# Minibinder mutants against MobC

The target was the plasmid mobilization relaxosome protein MobC from Eubacteriales.

Target sequence, possibly a single domain of the protein: MKARTYKKLLRLNQDEQERLRYLSKSTGLNQEQVLRKVLMDAPLLERPTADYIKMSRQIAALGNNLNQLAHIANASGKVSNTDLLTAKQIMEQIWRYIKGGGVQ

Starting binder sequence: SKDNKKILKYLVQLNEIIKIFNKIIDKASEGDFKKMEKLAKKMRKKIKKLGKKLAKLIKKSKSPEVVELAKMLAAQLKGLHGLFEKFMKKVSQ

Predicted starting complex, target first:
Amino acid sequence: MKARTYKKLLRLNQDEQERLRYLSKSTGLNQEQVLRKVLMDAPLLERPTADYIKMSRQIAALGNNLNQLAHIANASGKVSNTDLLTAKQIMEQIWRYIKGGGVQ
Amino acid sequence: SKDNKKILKYLVQLNEIIKIFNKIIDKASEGDFKKMEKLAKKMRKKIKKLGKKLAKLIKKSKSPEVVELAKMLAAQLKGLHGLFEKFMKKVSQ
Repeated sequence: MKARTYKKLLRLNQDEQERLRYLSKSTGLNQEQVLRKVLMDAPLLERPTADYIKMSRQIAALGNNLNQLAHIANASGKVSNTDLLTAKQIMEQIWRYIKGGGVQ
Repeated sequence: SKDNKKILKYLVQLNEIIKIFNKIIDKASEGDFKKMEKLAKKMRKKIKKLGKKLAKLIKKSKSPEVVELAKMLAAQLKGLHGLFEKFMKKVSQ
């Protein structure tokens, strides 16, 4: 068993303190244990979040096209089968991102 | 037709759910898990409501085009729900 001989002082802002408290509560670990686990186990914990952020940006652009179609159809009071085909194509593009979302 | 208006409305509702999921991802990245959890409850409610509406439309509509699109949306909603719950599980570790 190796002794813990190094001491660090860490100052946290309010958001950092709240996150540390949340992690401690959700894991059942005390705050020191949480910090140690993060330090030792997960230098790249952000990659899944970064992949999801990229996905969300791509999906947002396609969703804007769908909203524009819905506004046009609502203003005319009529929704044609051609409008449905266009909406289907947009949704197929969004599905491709959702199915491939979190793409490693 | 009336069913055409319904399915387009449901497409918009699916897009709204996707936007909520994007906000959930943003709040998790910022460490604002209180707002993330609030949005997650909202997303689950909207998923449930839209799923019921799509199931009803699939059963009752006589338009093959509307039924095909509604089945596609229902599958997409189910896939989105699965992806969302997987994300929530990862963030809550």

All structures and binding outcomes described here were computed rather than measured.

## 1. Ile7 to Val

With Ile7 to Val introduced into helix 1 of the starting binder, the predicted verdict for binding was improvement. Both side chains rested against target Leu84, but contacts shifted elsewhere. Binder Leu11 reached target Ala87, binder Met72 reached target Met91, and binder Ile18 exchanged target Ile59 for Ile98. Binder Asn15 stopped packing against target Gly63, and binder Asn22 lost its hydrogen bond to the backbone of target Ser56. The smaller valine may have let the helix settle differently. This mutant became the template, the best design so far and the basis for further mutations.

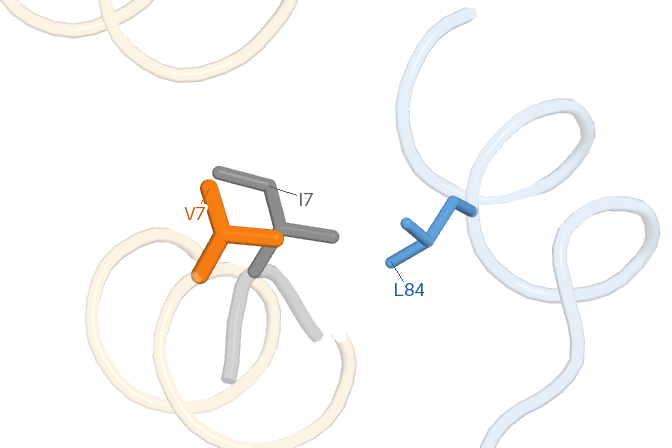
Ile7 to Val beside target Leu84, with the old side chain in gray, the new one in orange and the target in blue. Throughout, dashed lines are the polar contacts of just the one model drawn; some don't hold up in repeat predictions, and the text doesn't count them.

## 2. Leu11 to Ala

Per the model, Leu11 to Ala probably boosted affinity for the target. From helix 1, leucine had touched target Leu66, Ala87 and Met91, whereas alanine kept only Leu66. Binder Val12 took over from Asn15 against target Leu66. Binder Leu73 regained its starting contact with target Met91, and binder Gln76 its hydrogen bond to that residue's backbone. Removing bulk plausibly let the surrounding side chains fit better. The template now carried Val7 and Ala11.

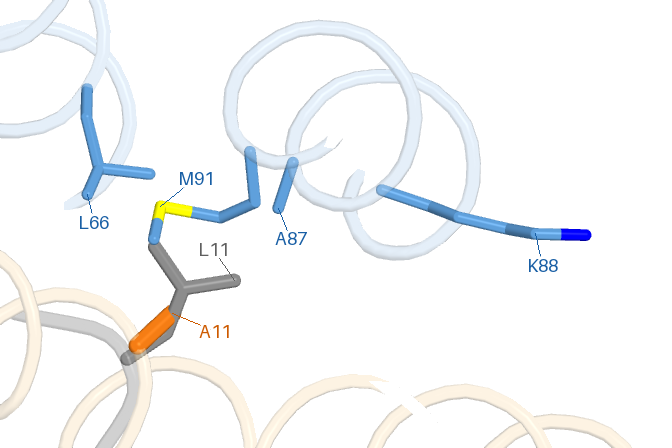
Leu11 to Ala among target Leu66, Ala87, Lys88 and Met91.

## 3. Leu83 to Ile

The model suggested that Leu83 to Ile left affinity about where it was. At this helix 3 position, either residue only grazed target Trp95 and Ile98, so moving the branch point of the side chain probably had little to disturb. The template kept leucine.

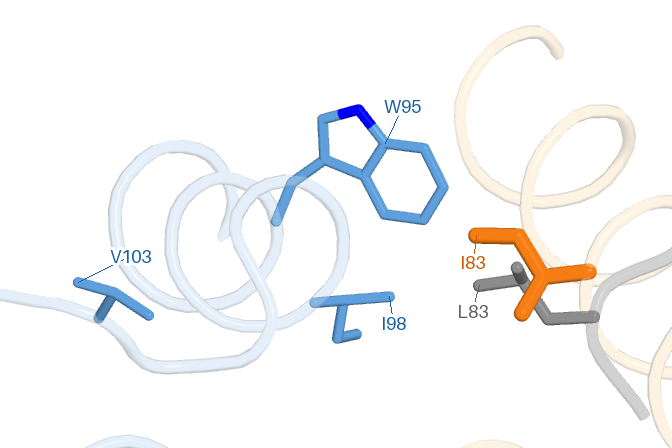
Leu83 to Ile near target Trp95, Ile98 and Val103.

## 4. Leu69 to Glu

The computed read on binder Leu69 to Glu was a large loss in affinity. The leucine, on helix 3, had lain against target Leu84 and Lys88. The mutant could not be placed reliably on the target, so its contacts were unknown. Although glutamate can pair with lysine, this site seemed to need a nonpolar partner for the target's leucine and the hydrocarbon stem of its lysine. The mutation was dropped.

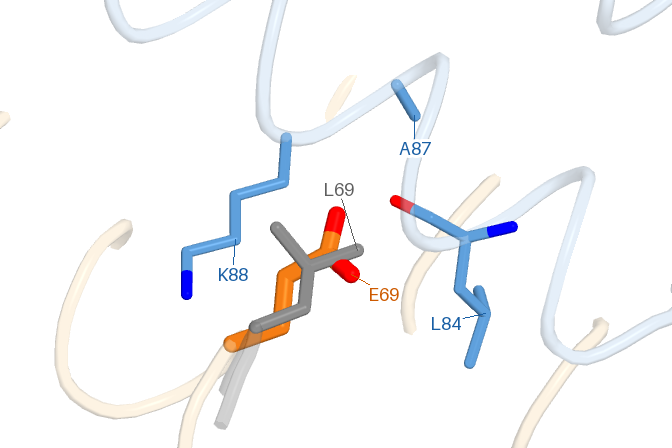
Binder Leu69 to Glu with target Leu84, Ala87 and Lys88.

## 5. Gln76 to Leu

The Gln76 to Leu mutant was predicted to bind worse than the template. Glutamine, on helix 3, had touched target Met91 and Trp95 while hydrogen bonding to the Met91 backbone. Leucine kept the packing and added target Ile94 and Ile98, but could not form the bond. Elsewhere, binder Asn15 gained a hydrogen bond to the backbone of target Gly63, binder Ile18 moved from target Ile98 to Ile59, and binder Val12 and Leu80 lost target Leu66 and Trp95, respectively. Wider hydrophobic contact apparently did not repay the loss of a well-placed polar group. Gln76 stayed.

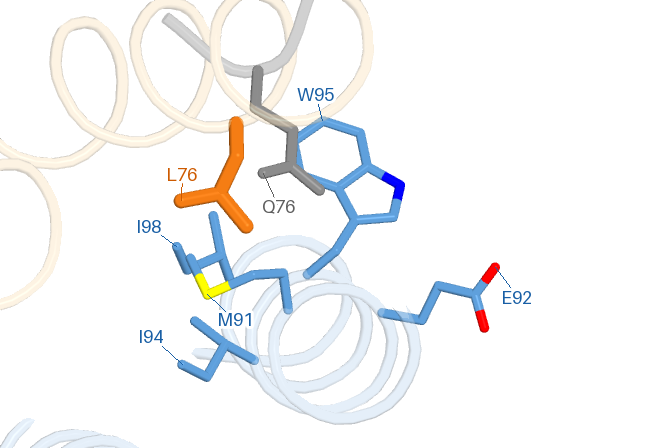
Gln76 to Leu among target Met91, Glu92, Ile94, Trp95 and Ile98.

## 6. Ser1 to Phe

For Ser1 to Phe, the modelled verdict on binding was no real change. Serine, in the loop at the binder's N terminus, had only brushed target Val79, and phenylalanine did no more. A chain end was probably too loosely held to press a ring against the target. The template was unchanged.

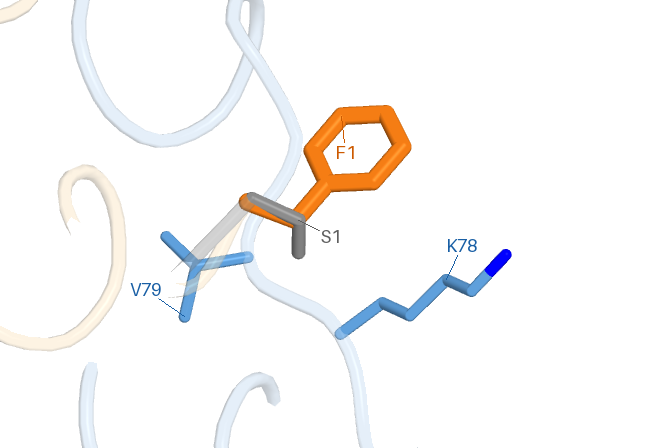
Ser1 to Phe near target Lys78 and Val79.

## 7. Asn4 to Thr

According to the model, Asn4 to Thr probably lowered affinity sharply. Asparagine, early in helix 1, had hydrogen bonded to target Asn81 and the backbone of target Val79, while nestling against Val79 and Leu84. Threonine retained only the packing. Binder Lys5 also lost target Val79, and binder Val7 and Leu69 lost target Leu84, though binder Phe33 gained target Leu45. The short hydroxyl side chain likely could not reproduce the amide's bonding, loosening this end of the interface. Asn4 was retained.

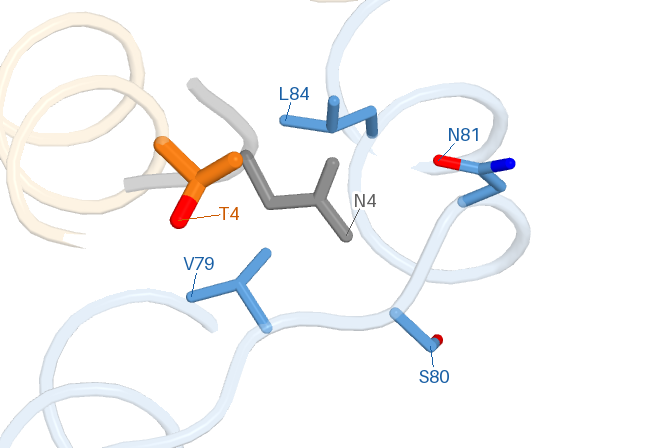
Asn4 to Thr beside target Val79, Ser80, Asn81 and Leu84.

## 8. Gln76 to Lys

The model suggested that Gln76 to Lys left affinity far lower than before. Lysine still lay against target Trp95 but lost the packing and backbone hydrogen bond with target Met91. Binder Met72 lost target Glu92, while binder Ile18 gained target Ile59. As with leucine, the missing bond was a likely cause, and a charge on this largely nonpolar patch may have added to the cost. The mutation was set aside.

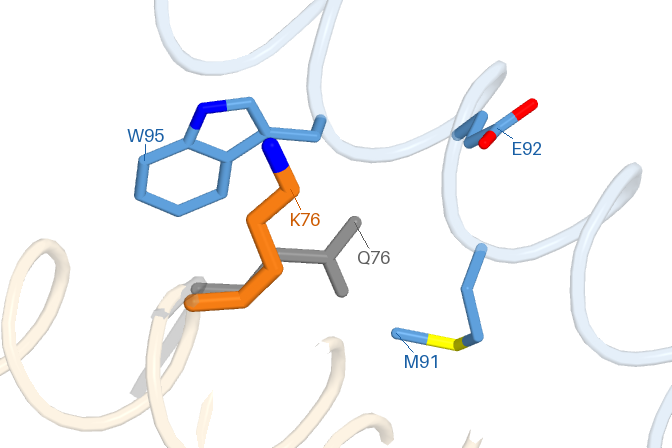
Gln76 to Lys with target Met91, Glu92 and Trp95.

## 9. Leu8 to Ile

The model's read on Leu8 to Ile was a probable loss in affinity. Leucine, on helix 1, had fitted against target Ala70 and Val79, whereas isoleucine met target Ile72, Ala73 and Leu84. Binder Val7 lost target Leu84, while binder Ala11 and Phe33 picked up target Met91 and Leu45, respectively. Because these isomers are equally large and both nonpolar, shape was the likely cause: isoleucine branches closer to the backbone. The template kept Leu8.

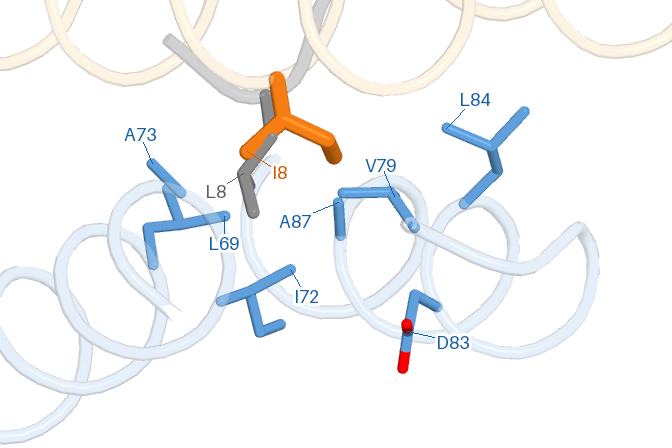
Leu8 to Ile amid target residues including Ile72, Ala73, Val79 and Leu84.

## 10. Asn4 to Met

The Asn4 to Met mutant was expected to bind far worse. No dependable bound arrangement emerged, leaving no new contacts to inspect. Methionine offers flexible hydrophobic bulk but lacks the amide that had bonded to target Val79 and Asn81. Together with the threonine result, this suggested that packing alone was insufficient here. The template stood.

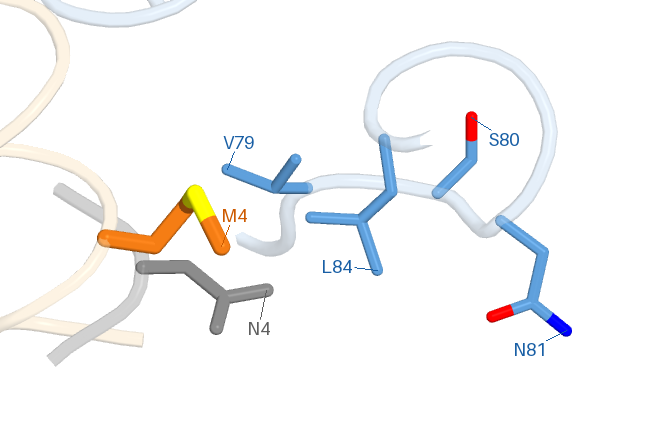
Asn4 to Met with target Val79, Ser80, Asn81 and Leu84.

## 11. Lys19 to Gln

When Lys19 to Gln was introduced, the predicted verdict for binding was improvement. Lysine, on helix 1, had made glancing contact with target Asn67, and glutamine was just as lightly engaged with target Ile59 and Ala60. These contacts did not explain the gain, although removing a charge near nonpolar residues may have helped. Gln19 joined Val7 and Ala11 in the template.

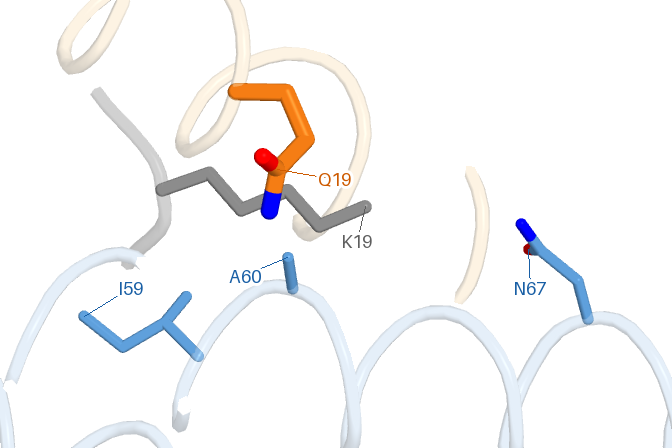
Lys19 to Gln near target Ile59, Ala60 and Asn67.

## 12. Asn4 to Phe

Per the model, Asn4 to Phe probably reduced affinity by a wide margin. The mutant's position on the target was too uncertain to interpret. A phenyl ring cannot replace the hydrogen bonds to target Val79 and Asn81, and it may also have crowded the site. Loss of the amide was again the simplest explanation. The mutation was not kept.

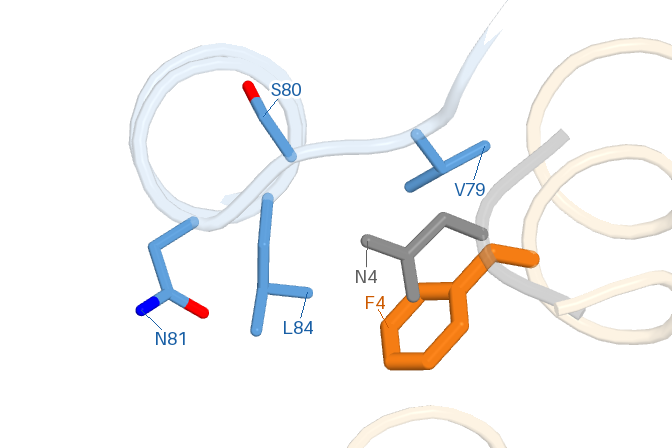
Asn4 to Phe with target Val79, Ser80, Asn81 and Leu84.

## 13. Asn22 to Leu

The model indicated that Asn22 to Leu left affinity higher than before. Asparagine, late in helix 1, had only skimmed target Tyr52, Ser56 and Ile59. Leucine settled against Tyr52 and Ile59, and its own backbone formed a hydrogen bond with the tyrosine. A nonpolar side chain presumably suited this aromatic and aliphatic surface better than a weakly engaged amide. Leu22 was carried into the template.

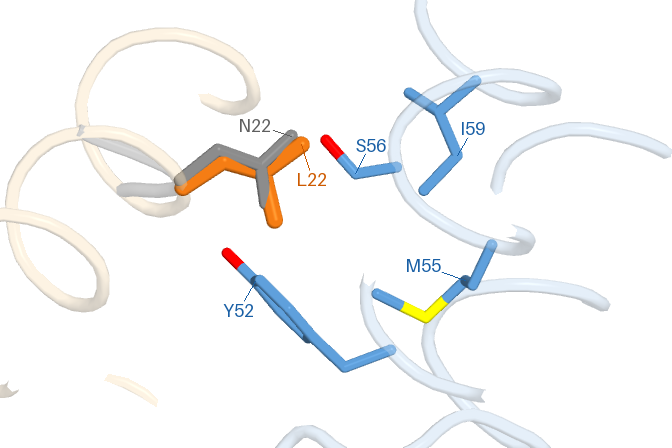
Asn22 to Leu with target Tyr52, Met55, Ser56 and Ile59, the old binder overlaid on the new pose.

## 14. Asn15 to Tyr

The computed read on Asn15 to Tyr was probably no real difference in affinity. Asparagine, midway along helix 1, had leaned on target Leu66, and tyrosine instead covered target Ile59 and Gly63. The ring seemed to trade one patch for another of similar worth. The template retained asparagine.

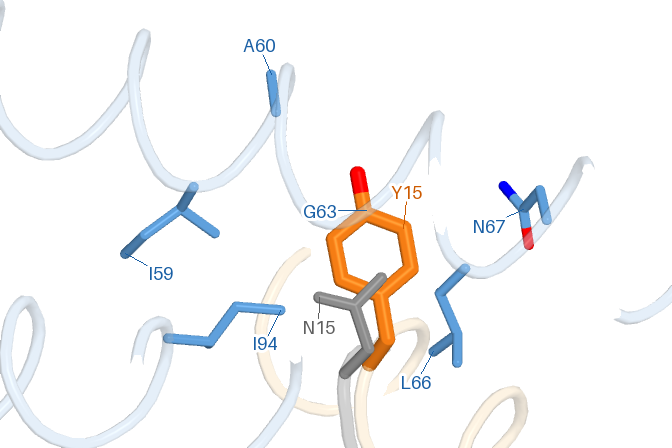
Asn15 to Tyr among target residues including Ile59, Gly63, Leu66 and Asn67.

## 15. Leu73 to Phe

The Leu73 to Phe mutant was predicted to bind about as well as the template. Both side chains reached from helix 3 to target Met91, and binder Ile18 gained a contact with target Ile94. The flexible methionine apparently accepted either an aliphatic or an aromatic neighbor. Leu73 remained.

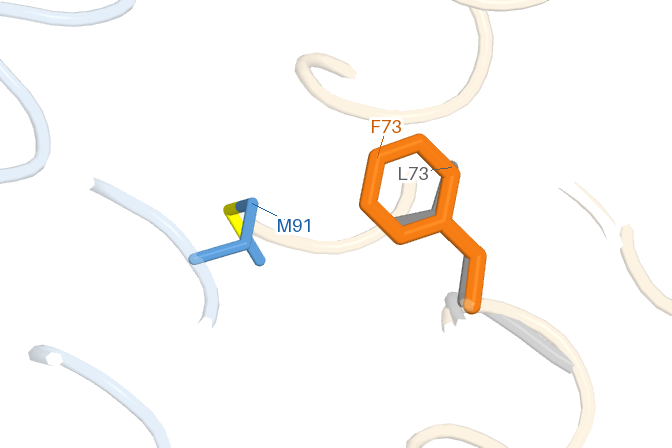
Leu73 to Phe beside target Met91.

## 16. Leu8 to Val

With Leu8 to Val, the modelled verdict for binding was impairment. Valine held on to target Ala70 but no longer reached target Val79, while binder Ala11 gained target Met91. Isoleucine had lost the same Val79 contact, which suggested that leucine's more distant branch point was needed to span the site. The mutation was discarded.

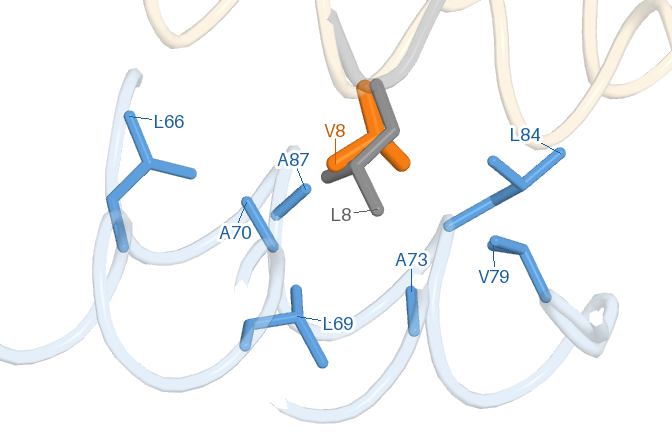
Leu8 to Val amid target residues including Ala70, Ala73, Val79 and Leu84.

## 17. Phe21 to Tyr

By the model's account, Phe21 to Tyr probably did not alter affinity much. Phenylalanine, on helix 1, had touched Val103 at the end of the target chain. Tyrosine found no consistent partner, while binder Ile18 picked up target Ile94. The lost contact was perhaps minor, or offset by the new one. The template kept Phe21.

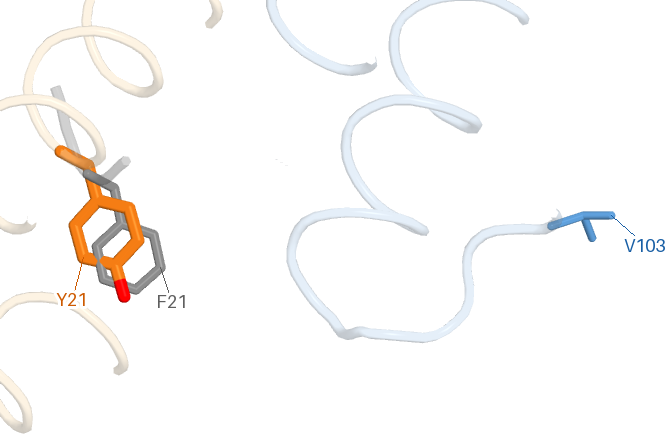
Phe21 to Tyr near target Val103.

## 18. Asp26 to Ala

The model suggested that Asp26 to Ala left affinity essentially where it was. Aspartate, near the end of helix 1, had hydrogen bonded to target Tyr52, which alanine scarcely reached. That bond seemed to contribute little, as is common where water can supply an equivalent partner. The mutation was not carried forward.

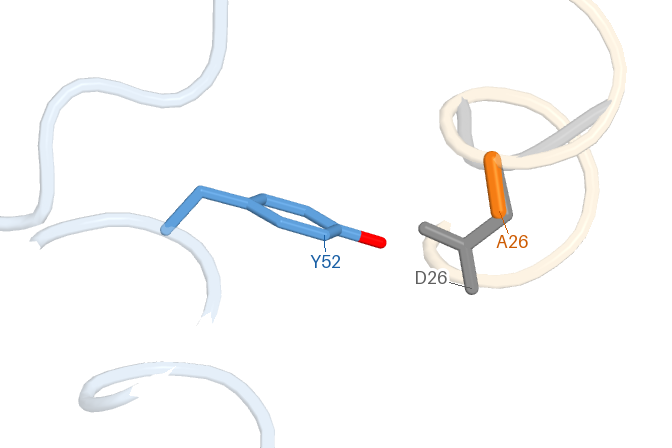
Asp26 to Ala beside target Tyr52, the old binder overlaid on the new pose.

## 19. Leu22 to His

The model's read on Leu22 to His was a probable loss in affinity. Histidine still contacted target Tyr52 and Ile59, but the hydrogen bonds to Tyr52 from the binder's position 22 backbone and from binder Asp26 disappeared. Removing Asp26 had made little difference, so its bond was an unlikely sole cause. More plausibly, histidine, like asparagine, was too polar to sit here as well as leucine. The template kept Leu22.

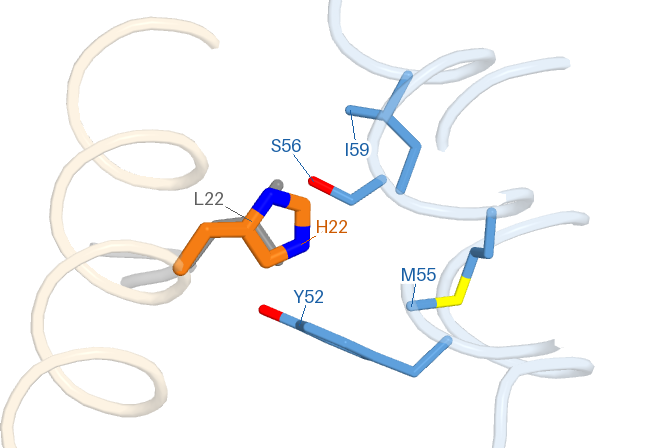
Leu22 to His with target Tyr52, Met55, Ser56 and Ile59.

## The resulting design

The best design combined Ile7 to Val, Leu11 to Ala, Lys19 to Gln and Asn22 to Leu. It was predicted to bind far better than the starting binder, and its interface was modelled with confidence.

Its sequence: SKDNKKVLKYAVQLNEIIQIFLKIIDKASEGDFKKMEKLAKKMRKKIKKLGKKLAKLIKKSKSPEVVELAKMLAAQLKGLHGLFEKFMKKVSQ

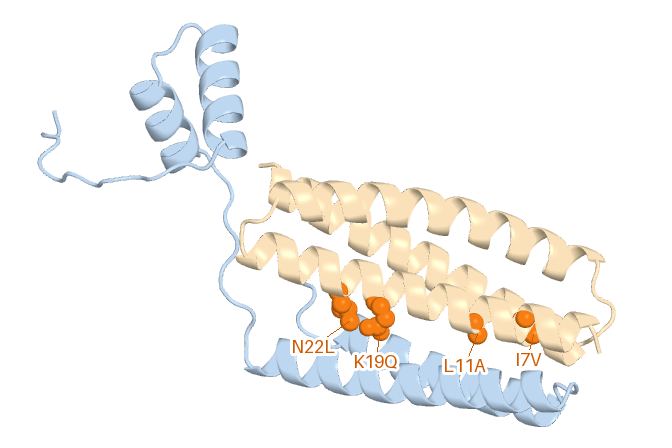
The whole final complex, with the target in pale blue, the binder in pale orange and the side chains that differ from the start as orange spheres.

## What MobC wants from a binder

The predictions favored a mostly nonpolar face on binder helices 1 and 3, held in place by specific amides. Binder Asn4 bonded to target Asn81 and the Val79 backbone, and binder Gln76 to the backbone of target Met91. Every replacement tried at either position lowered predicted affinity, even one that added hydrophobic contact.

For packing, the predictions favored leucine at binder position 8 against target Ala70 and Val79, at position 22 against target Tyr52 and Ile59, and at position 69 against target Leu84 and Lys88. Smaller nonpolar residues did better at binder positions 7 and 11, and neutral glutamine outranked lysine at 19. The single substitutions tried at binder positions 1, 15, 21, 26, 73 and 83 made little difference.

The changes to avoid in the binder, by these predictions, were removing the amide at 4 or 76, branching next to the backbone at 8, placing a polar residue at 22, and introducing glutamate at 69 or lysine at 76.